User: A tryptophan on a helix of bacterial creatinine amidohydrolase lies against the tail of a 67-residue minibinder. What surrounds it?

Target: MLLALSTWQEIEAYLERSTAIIIPIGSTEQHGPNGLIGTDSICPTHIAAGMAEKEDMLVAPTISYGMSQHHMAFAGSATLSPSTLMAVVIDIVGSFRQHGFTHFYFLNGHGGNIAPVTSAFSEIYAGHGNDKTSPRCRLANWWRDSAIAALAKELYGNAEGYHATVSEVALSYHAHPEAVKHAEMEPAVAPTDEFYDAADFRRKFPDGRIGSSPQLATVADGERFYQLAVETLTKDFHAFVANS

Starting binder: RERFIRMMRRIAGFFGEEFEDFNEKAEKLFEEFEKRIENADEEEMKQIFDQFMYRLYYLFQPPFGIR

Modelled complex:
Amino acid sequence: MLLALSTWQEIEAYLERSTAIIIPIGSTEQHGPNGLIGTDSICPTHIAAGMAEKEDMLVAPTISYGMSQHHMAFAGSATLSPSTLMAVVIDIVGSFRQHGFTHFYFLNGHGGNIAPVTSAFSEIYAGHGNDKTSPRCRLANWWRDSAIAALAKELYGNAEGYHATVSEVALSYHAHPEAVKHAEMEPAVAPTDEFYDAADFRRKFPDGRIGSSPQLATVADGERFYQLAVETLTKDFHAFVANS
Amino acid sequence: RERFIRMMRRIAGFFGEEFEDFNEKAEKLFEEFEKRIENADEEEMKQIFDQFMYRLYYLFQPPFGIR
């Protein structure tokens, strides 16, 4: 059940059977020569929609802007400050709480969101003290699931990388096969290094990739990641709701 | 002011525990930013907090969550 495609009366009916909601969250940032700007938002949105097709789950609209300051040397990247992203998360959770939602499953596609979003959870919990009606929040980073990480290693080994990874590009292509891009890239597998700001990032990673070879991405592999992610993250969601 | 200091302390503690090798670096960074916030107005406090979060992210980022 997609919130954006539902009526308020349908949500009232849903709240009679469940108080849990999935909130996809991503970013708007460069993903190398062939990776879509929307990849970090597309991936969790696509997975969450698949979860809701198989089971009685509610999926909120995606938070499609994240903390992407380190990508600001590349055109099309857009960032929220950490404090702004925290405020967005706090306000959204607070809004849904007023309607009786209790469990907030944030399905994340972007590493830059981890610190601000987990900090927002800490602030939400601090605002409720010892109240047993305190909300429960989880940040699920889809690419860090052990089964998903194992599949990426099986298919690509070291060519998976850390940014503009083959798995995320492939999954985004499965969601939008009409948007597949082709680009020459050299070296085939991008370098890795430390970086300290957006200018340093572009100097060290001139085409935006980190350790990856996203030219290997296919729609067919994207389907494999989609099916696996829907299966394993549905189990993670149920464990979260049952155990918190 | 005190809310921002509390948030920064909690975040630094979280990163220090998640990344044991960086616990001392996170504490040192918190102490640096705590001093900066003592004389800041409300607008400056938000900017200082955001800079603290950027510094933490860059300090701890690889390999755990670039995507």

Advisor: Every structure and binding effect here is computed, not measured. That tryptophan, the target's Trp143, meets the binder's Arg67, which also forms a salt bridge with target Glu160. The binder's first helix runs along target Ala115 to Glu123, while its third crosses Pro82, His70 and Phe195. Throughout, Met67 and all higher numbers belong to the target; Arg67 and all replaced residues and lower numbers belong to the binder.

User: Call the best design so far the template. Does the first step, methionine 53 to tryptophan with tyrosine 57 to phenylalanine, strengthen binding?

Advisor: No; predicted binding roughly matches the template, which stays. Trp53 keeps methionine's contacts with target Pro82, Ala115 and Pro116 and adds Met67. Phe57 still rests against Met67 and His70, but loses Gly112 and the hydrogen bond to His70.

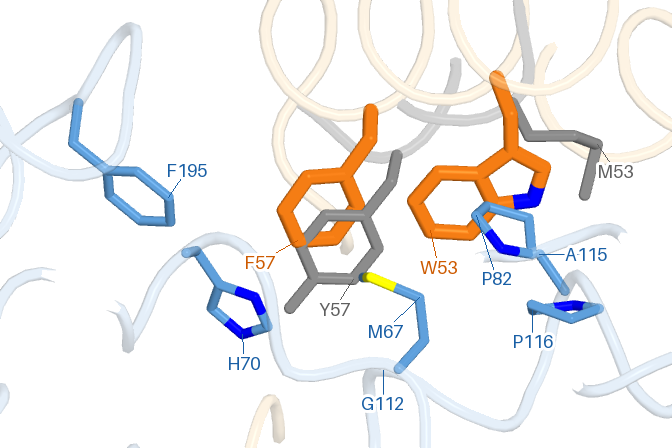
Methionine 53 to tryptophan and tyrosine 57 to phenylalanine, old side chains gray and new orange, with target residues including Met67, His70 and Pro82 in blue. Dashes in these pictures mark polar contacts in a single prediction; the description keeps to bonds found in a majority of the models.

User: How does affinity change with proline 62 to phenylalanine and phenylalanine 64 to isoleucine?

Advisor: Predicted affinity rises, and both replacements enter the template. Neither old residue touches the target consistently, whereas Phe62 lies against Tyr162 and Asp193, and Ile64 against Ile114. Burying more nonpolar surface probably helps, though the credit cannot be divided.

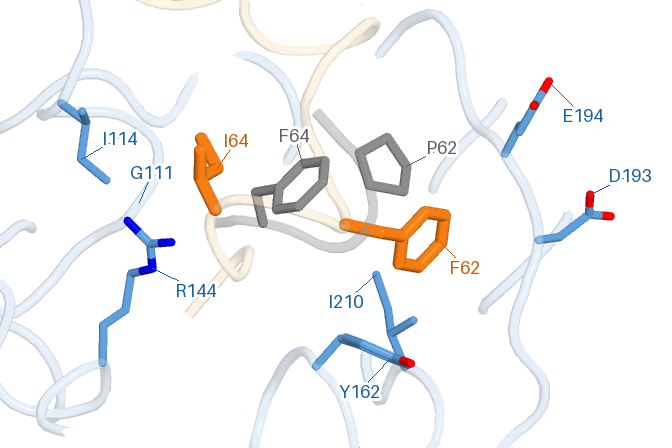
Proline 62 to phenylalanine and phenylalanine 64 to isoleucine, with target Ile114, Tyr162 and Asp193.

User: Which binds more strongly, aspartate 50 to glycine or the template?

Advisor: The template, by a large predicted margin. Asp50 touches target Pro82 and hydrogen-bonds to Ser83's side chain and backbone. With glycine, the binder cannot be placed reliably. Losing that anchor and loosening the helix may both contribute.

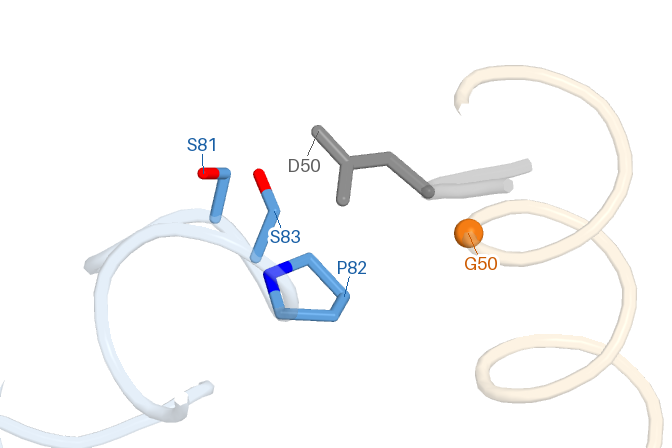
Aspartate 50 to glycine, with target Ser81, Pro82 and Ser83.

User: Would phenylalanine 62 to tryptophan make binding worse or better?

Advisor: Worse, as modelled. Tryptophan keeps target Tyr162 but trades Asp193 for Thr192, suggesting that the larger ring sits less comfortably between these loops.

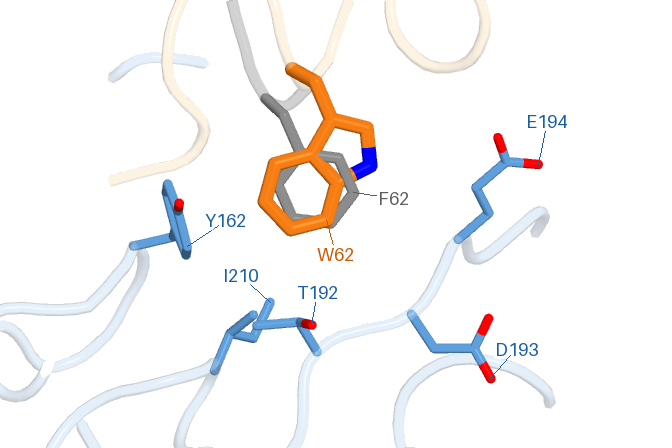
Phenylalanine 62 to tryptophan, with target Tyr162, Thr192 and Asp193.

User: Does tyrosine 57 to alanine bring stronger binding?

Advisor: No, predicted binding weakens. Tyrosine fits against target Met67, His70, Gly111 and Gly112 and hydrogen-bonds to His70. Alanine only grazes Met67 and Gly112, probably leaving a hollow.

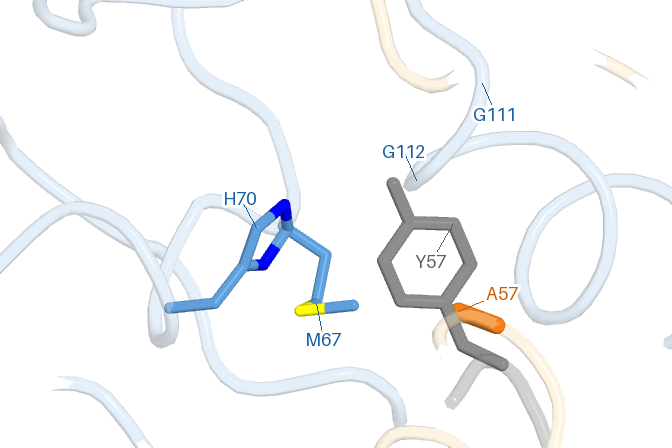
Tyrosine 57 to alanine, with target Met67, His70, Gly111 and Gly112.

User: What happens to affinity with tyrosine 57 to phenylalanine alone?

Advisor: Predicted affinity holds steady, and the template keeps tyrosine. Phenylalanine loses the hydrogen bond but retains the same neighbours and adds target Phe195. The ring apparently matters more than its hydroxyl.

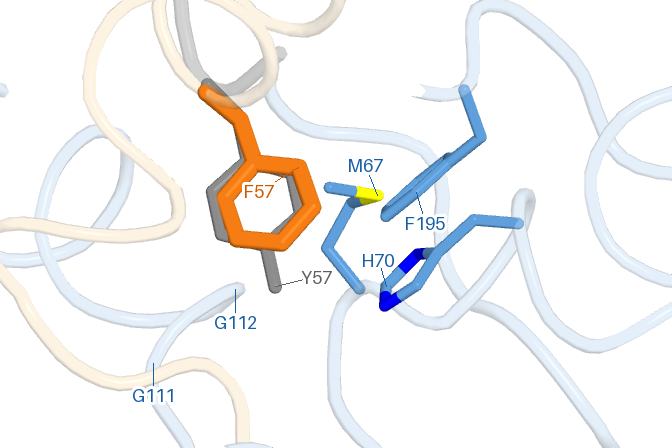
Tyrosine 57 to phenylalanine, with target Met67, His70 and Phe195.

User: Rank methionine 53 to asparagine against the template.

Advisor: The template is predicted to bind more strongly. Methionine spans target Pro82, Ala115 and Pro116, while asparagine reaches only Pro82. A short polar amide seems poorly suited to this nonpolar patch.

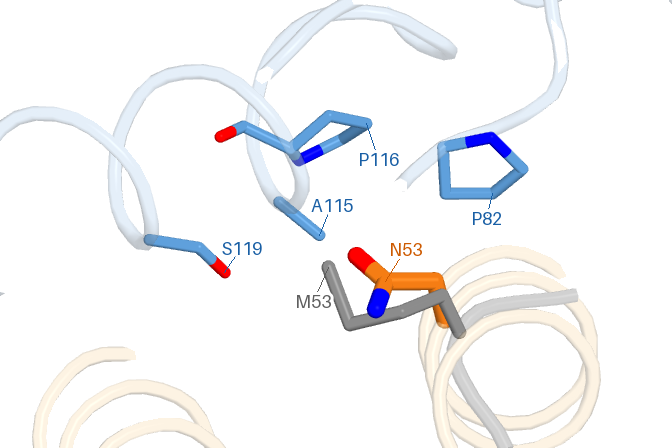
Methionine 53 to asparagine, with target Pro82, Ala115 and Pro116.

User: Would arginine 3 to phenylalanine with arginine 67 to valine be worse or better?

Advisor: Worse, by prediction. Phe3 touches target Met86 and Glu123 but gives up the salt bridge to the latter. Val67 stays against Trp143, yet loses arginine's salt bridges to Glu160 and Glu168 and hydrogen bonds to Thr165 and Ser167. Either lost charge could be responsible.

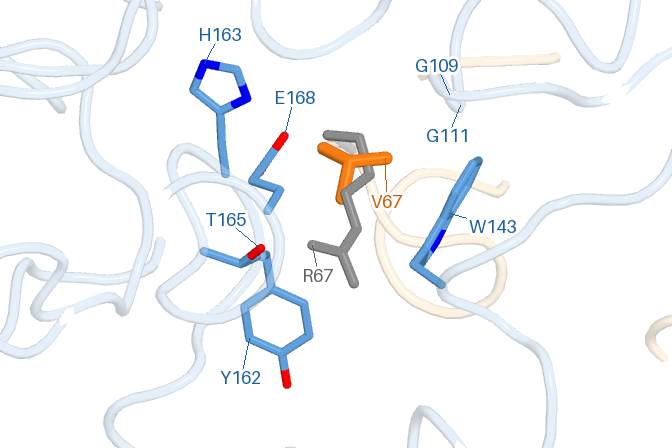
Arginine 67 to valine, with target Trp143, Thr165 and Glu168.

User: Does tyrosine 57 to glycine strengthen binding?

Advisor: No, computed binding weakens. The ring's contacts around target Met67 and His70 vanish, and glycine makes no lasting ones. As with alanine, an unfilled space is the likely cost.

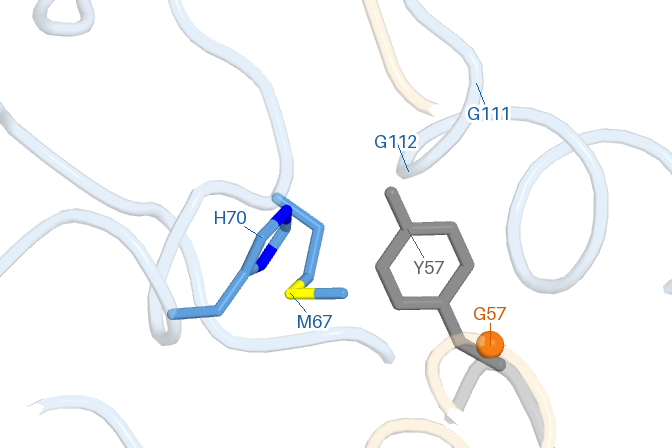
Tyrosine 57 to glycine, with target Met67, His70, Gly111 and Gly112.

User: Describe the effect of glycine 65 to isoleucine.

Advisor: Predicted affinity falls. Glycine, in the binder's tail loop, only brushes target Gly111, Trp143 and Tyr162. Isoleucine presses against both aromatics, and its backbone hydrogen-bonds to Trp143, so the contacts don't explain the loss. Perhaps the loop needs glycine's backbone freedom.

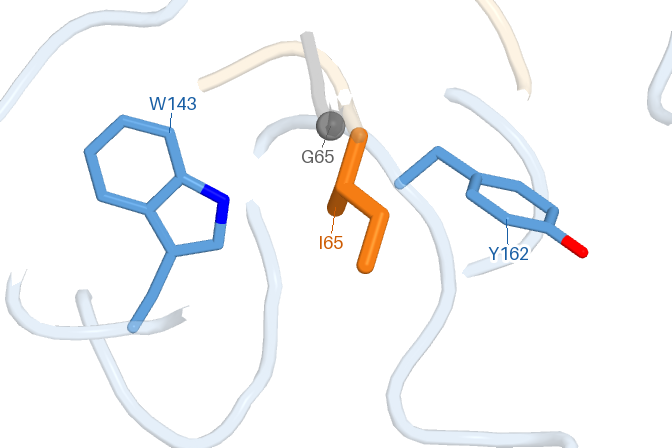
Glycine 65 to isoleucine, with target Trp143 and Tyr162.

User: Which is stronger, glutamine 61 to leucine or the template?

Advisor: Neither; they look equivalent in the predictions, so Gln61 stays. Both side chains lean on target Phe195, suggesting that this contact doesn't depend on the amide.

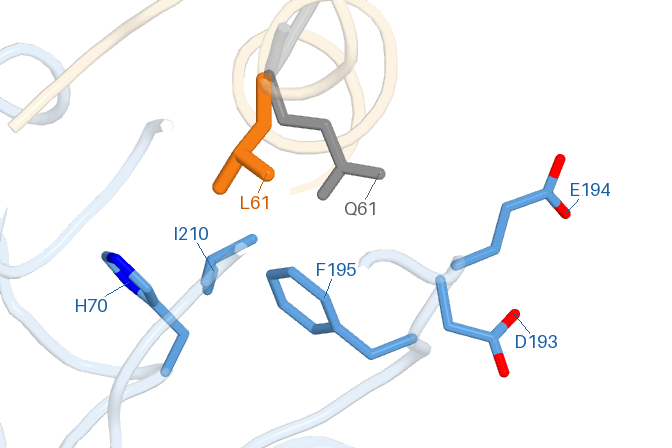
Glutamine 61 to leucine, with target His70, Phe195 and Ile210.

User: Would phenylalanine 14 to valine with phenylalanine 62 to isoleucine worsen or improve binding?

Advisor: It is expected to worsen. Val14 loses the ring's contact with target Thr118, and Ile62 keeps Tyr162 but loses Asp193. Both smaller side chains cover less of the target, and this step cannot separate their effects.

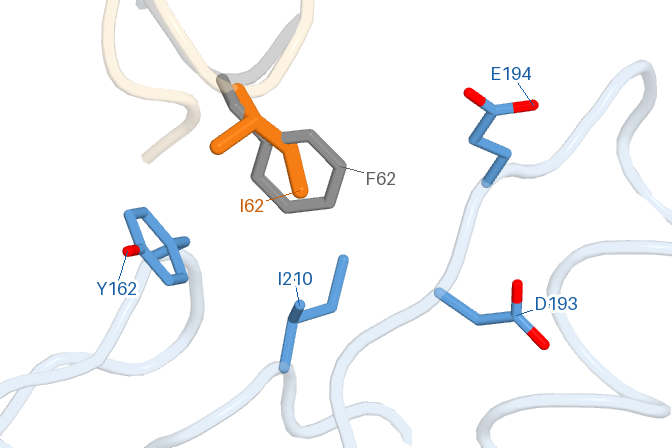
Phenylalanine 62 to isoleucine, with target Tyr162 and Asp193.

User: Does methionine 7 to lysine with phenylalanine 62 to leucine give stronger binding?

Advisor: No, modelled binding weakens. Lys7 touches target Glu123 as methionine does, without forming a salt bridge, and the binder's Arg6 loses its own bridge there. Leu62 retains Tyr162 but not Asp193. Either replacement may be at fault.

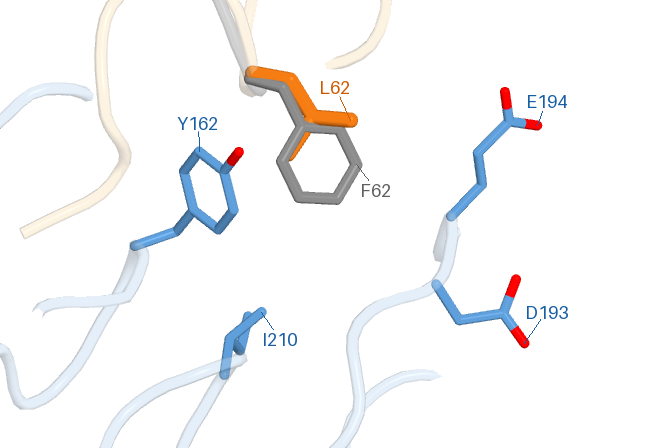
Phenylalanine 62 to leucine, with target Tyr162 and Asp193.

User: How does affinity respond to phenylalanine 15 to glutamine with tyrosine 57 to phenylalanine?

Advisor: Predicted affinity falls sharply. Phe15 covers target Ile114 and Ala115, whereas glutamine finds no stable partner. Phe57 keeps most of tyrosine's packing and is neutral alone, which points to lost hydrophobic contact at position 15, although a combined effect remains possible.

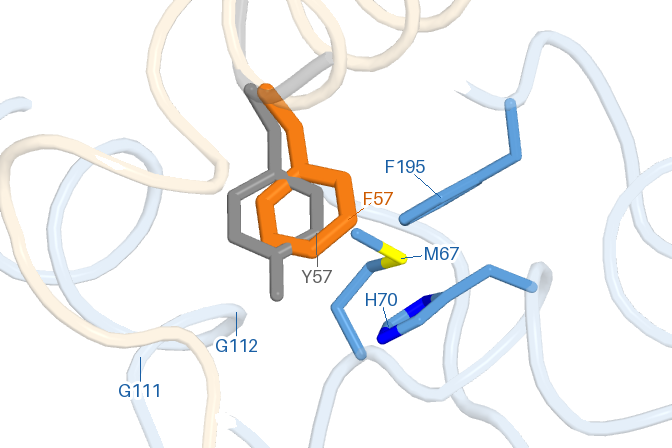
Tyrosine 57 to phenylalanine, with target Met67, His70 and Phe195.

User: Rank isoleucine 66 to methionine against the template.

Advisor: The variant is predicted to be stronger and becomes the template. Isoleucine touches target Tyr162 and His163; methionine keeps Tyr162 and reaches Ile210, plausibly because it is longer and unbranched. The backbones of binder Pro63 and Ile64 also gain hydrogen bonds to target Arg144.

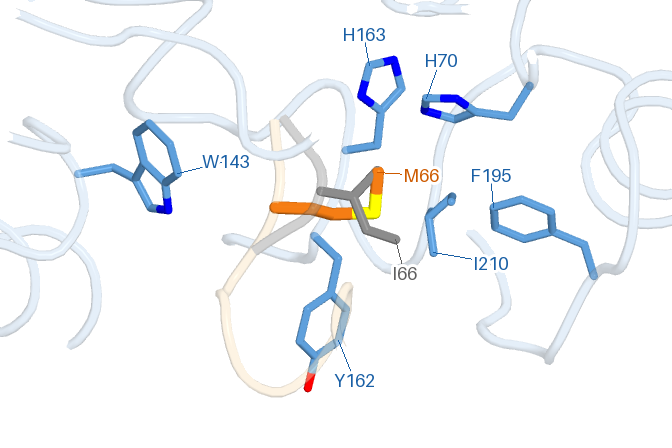
Isoleucine 66 to methionine, with target Tyr162, His163 and Ile210.

User: Would tyrosine 58 to arginine make binding worse or better?

Advisor: Better, as computed, so Arg58 joins the template. It gives up tyrosine's contact with target His70, keeps Phe195 and Tyr196, and hydrogen-bonds to Phe195's backbone. Binder Tyr54 now meets His70 and bonds to Tyr196's backbone. These bonds may outweigh the loss of Tyr54's Pro82 contact and the previous step's Arg144 bonds.

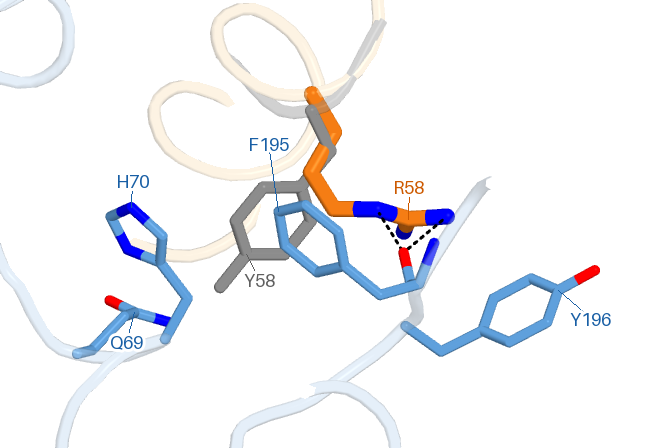
Tyrosine 58 to arginine, with target His70, Phe195 and Tyr196.

User: Does arginine 10 to alanine strengthen binding?

Advisor: No, predicted binding weakens greatly. Arginine only skims target Ser122, Glu123 and Ala126, and alanine skims Thr118 and Ser122, so direct contacts explain little. Binder Ile11, Phe15 and Ile64 lose contact with Thr118, Ala115 and Ile114 respectively, hinting at a wider shift.

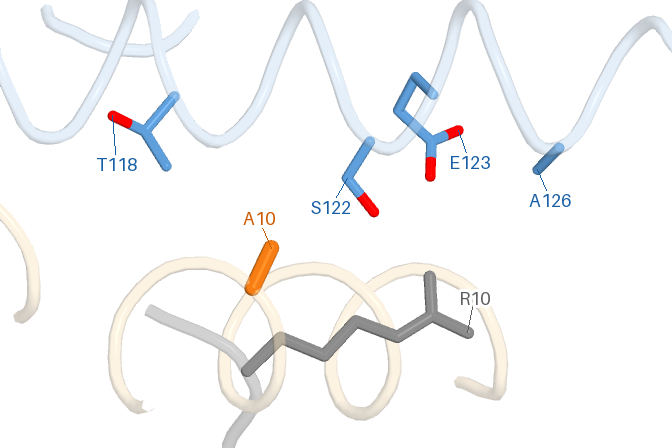
Arginine 10 to alanine, with target Thr118, Ser122, Glu123 and Ala126.

User: What does arginine 3 to lysine do to affinity?

Advisor: Predicted affinity holds steady, and Arg3 stays. The salt bridge with target Glu123 fades to a glancing contact. It seems dispensable here, perhaps because binder Arg6 also pairs with that glutamate.

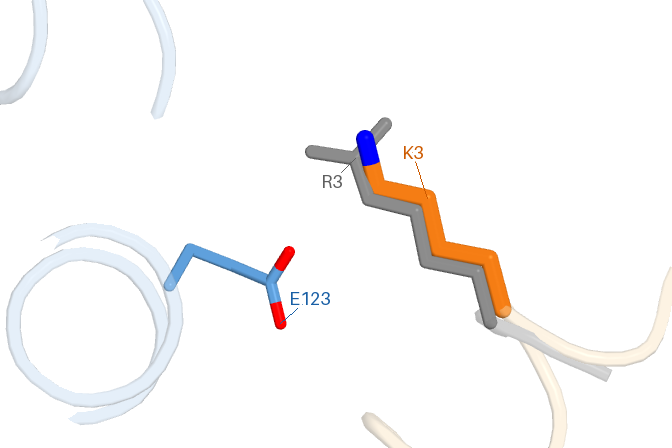
Arginine 3 to lysine, with target Glu123.

User: Which design comes out best overall?

Advisor: The one combining proline 62 to phenylalanine, phenylalanine 64 to isoleucine, isoleucine 66 to methionine and tyrosine 58 to arginine. It is predicted to bind far better than the start, with a confidently modelled interface.

Its sequence: RERFIRMMRRIAGFFGEEFEDFNEKAEKLFEEFEKRIENADEEEMKQIFDQFMYRLYRLFQFPIGMR

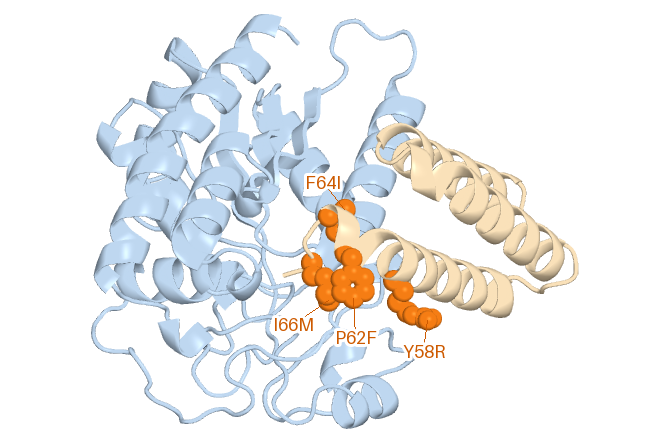
The whole final complex, target pale blue and binder pale orange, with side chains that differ from the start as orange spheres.

User: What does this target want from a binder?

Advisor: The predictions favor hydrophobic packing held by polar anchors. On the binder, that means Phe15 and Ile64 at target Ile114, a long nonpolar side chain at 53 across Pro82 and Pro116, and an aromatic ring at 57 beside His70. Around target Tyr162, they favor phenylalanine at 62 and methionine at 66.

The favored anchors are Asp50 at target Ser83, Arg58 at Phe195's backbone and, less certainly, Arg67 beside Glu160 and Glu168. Arg10 and Gly65 are worth keeping despite their sparse contacts. Lysine at 3 and leucine at 61 are tolerated. The predictions discourage removing the ring at 57, enlarging the one at 62, putting glycine at 50, or placing polar amides at 53 and probably 15.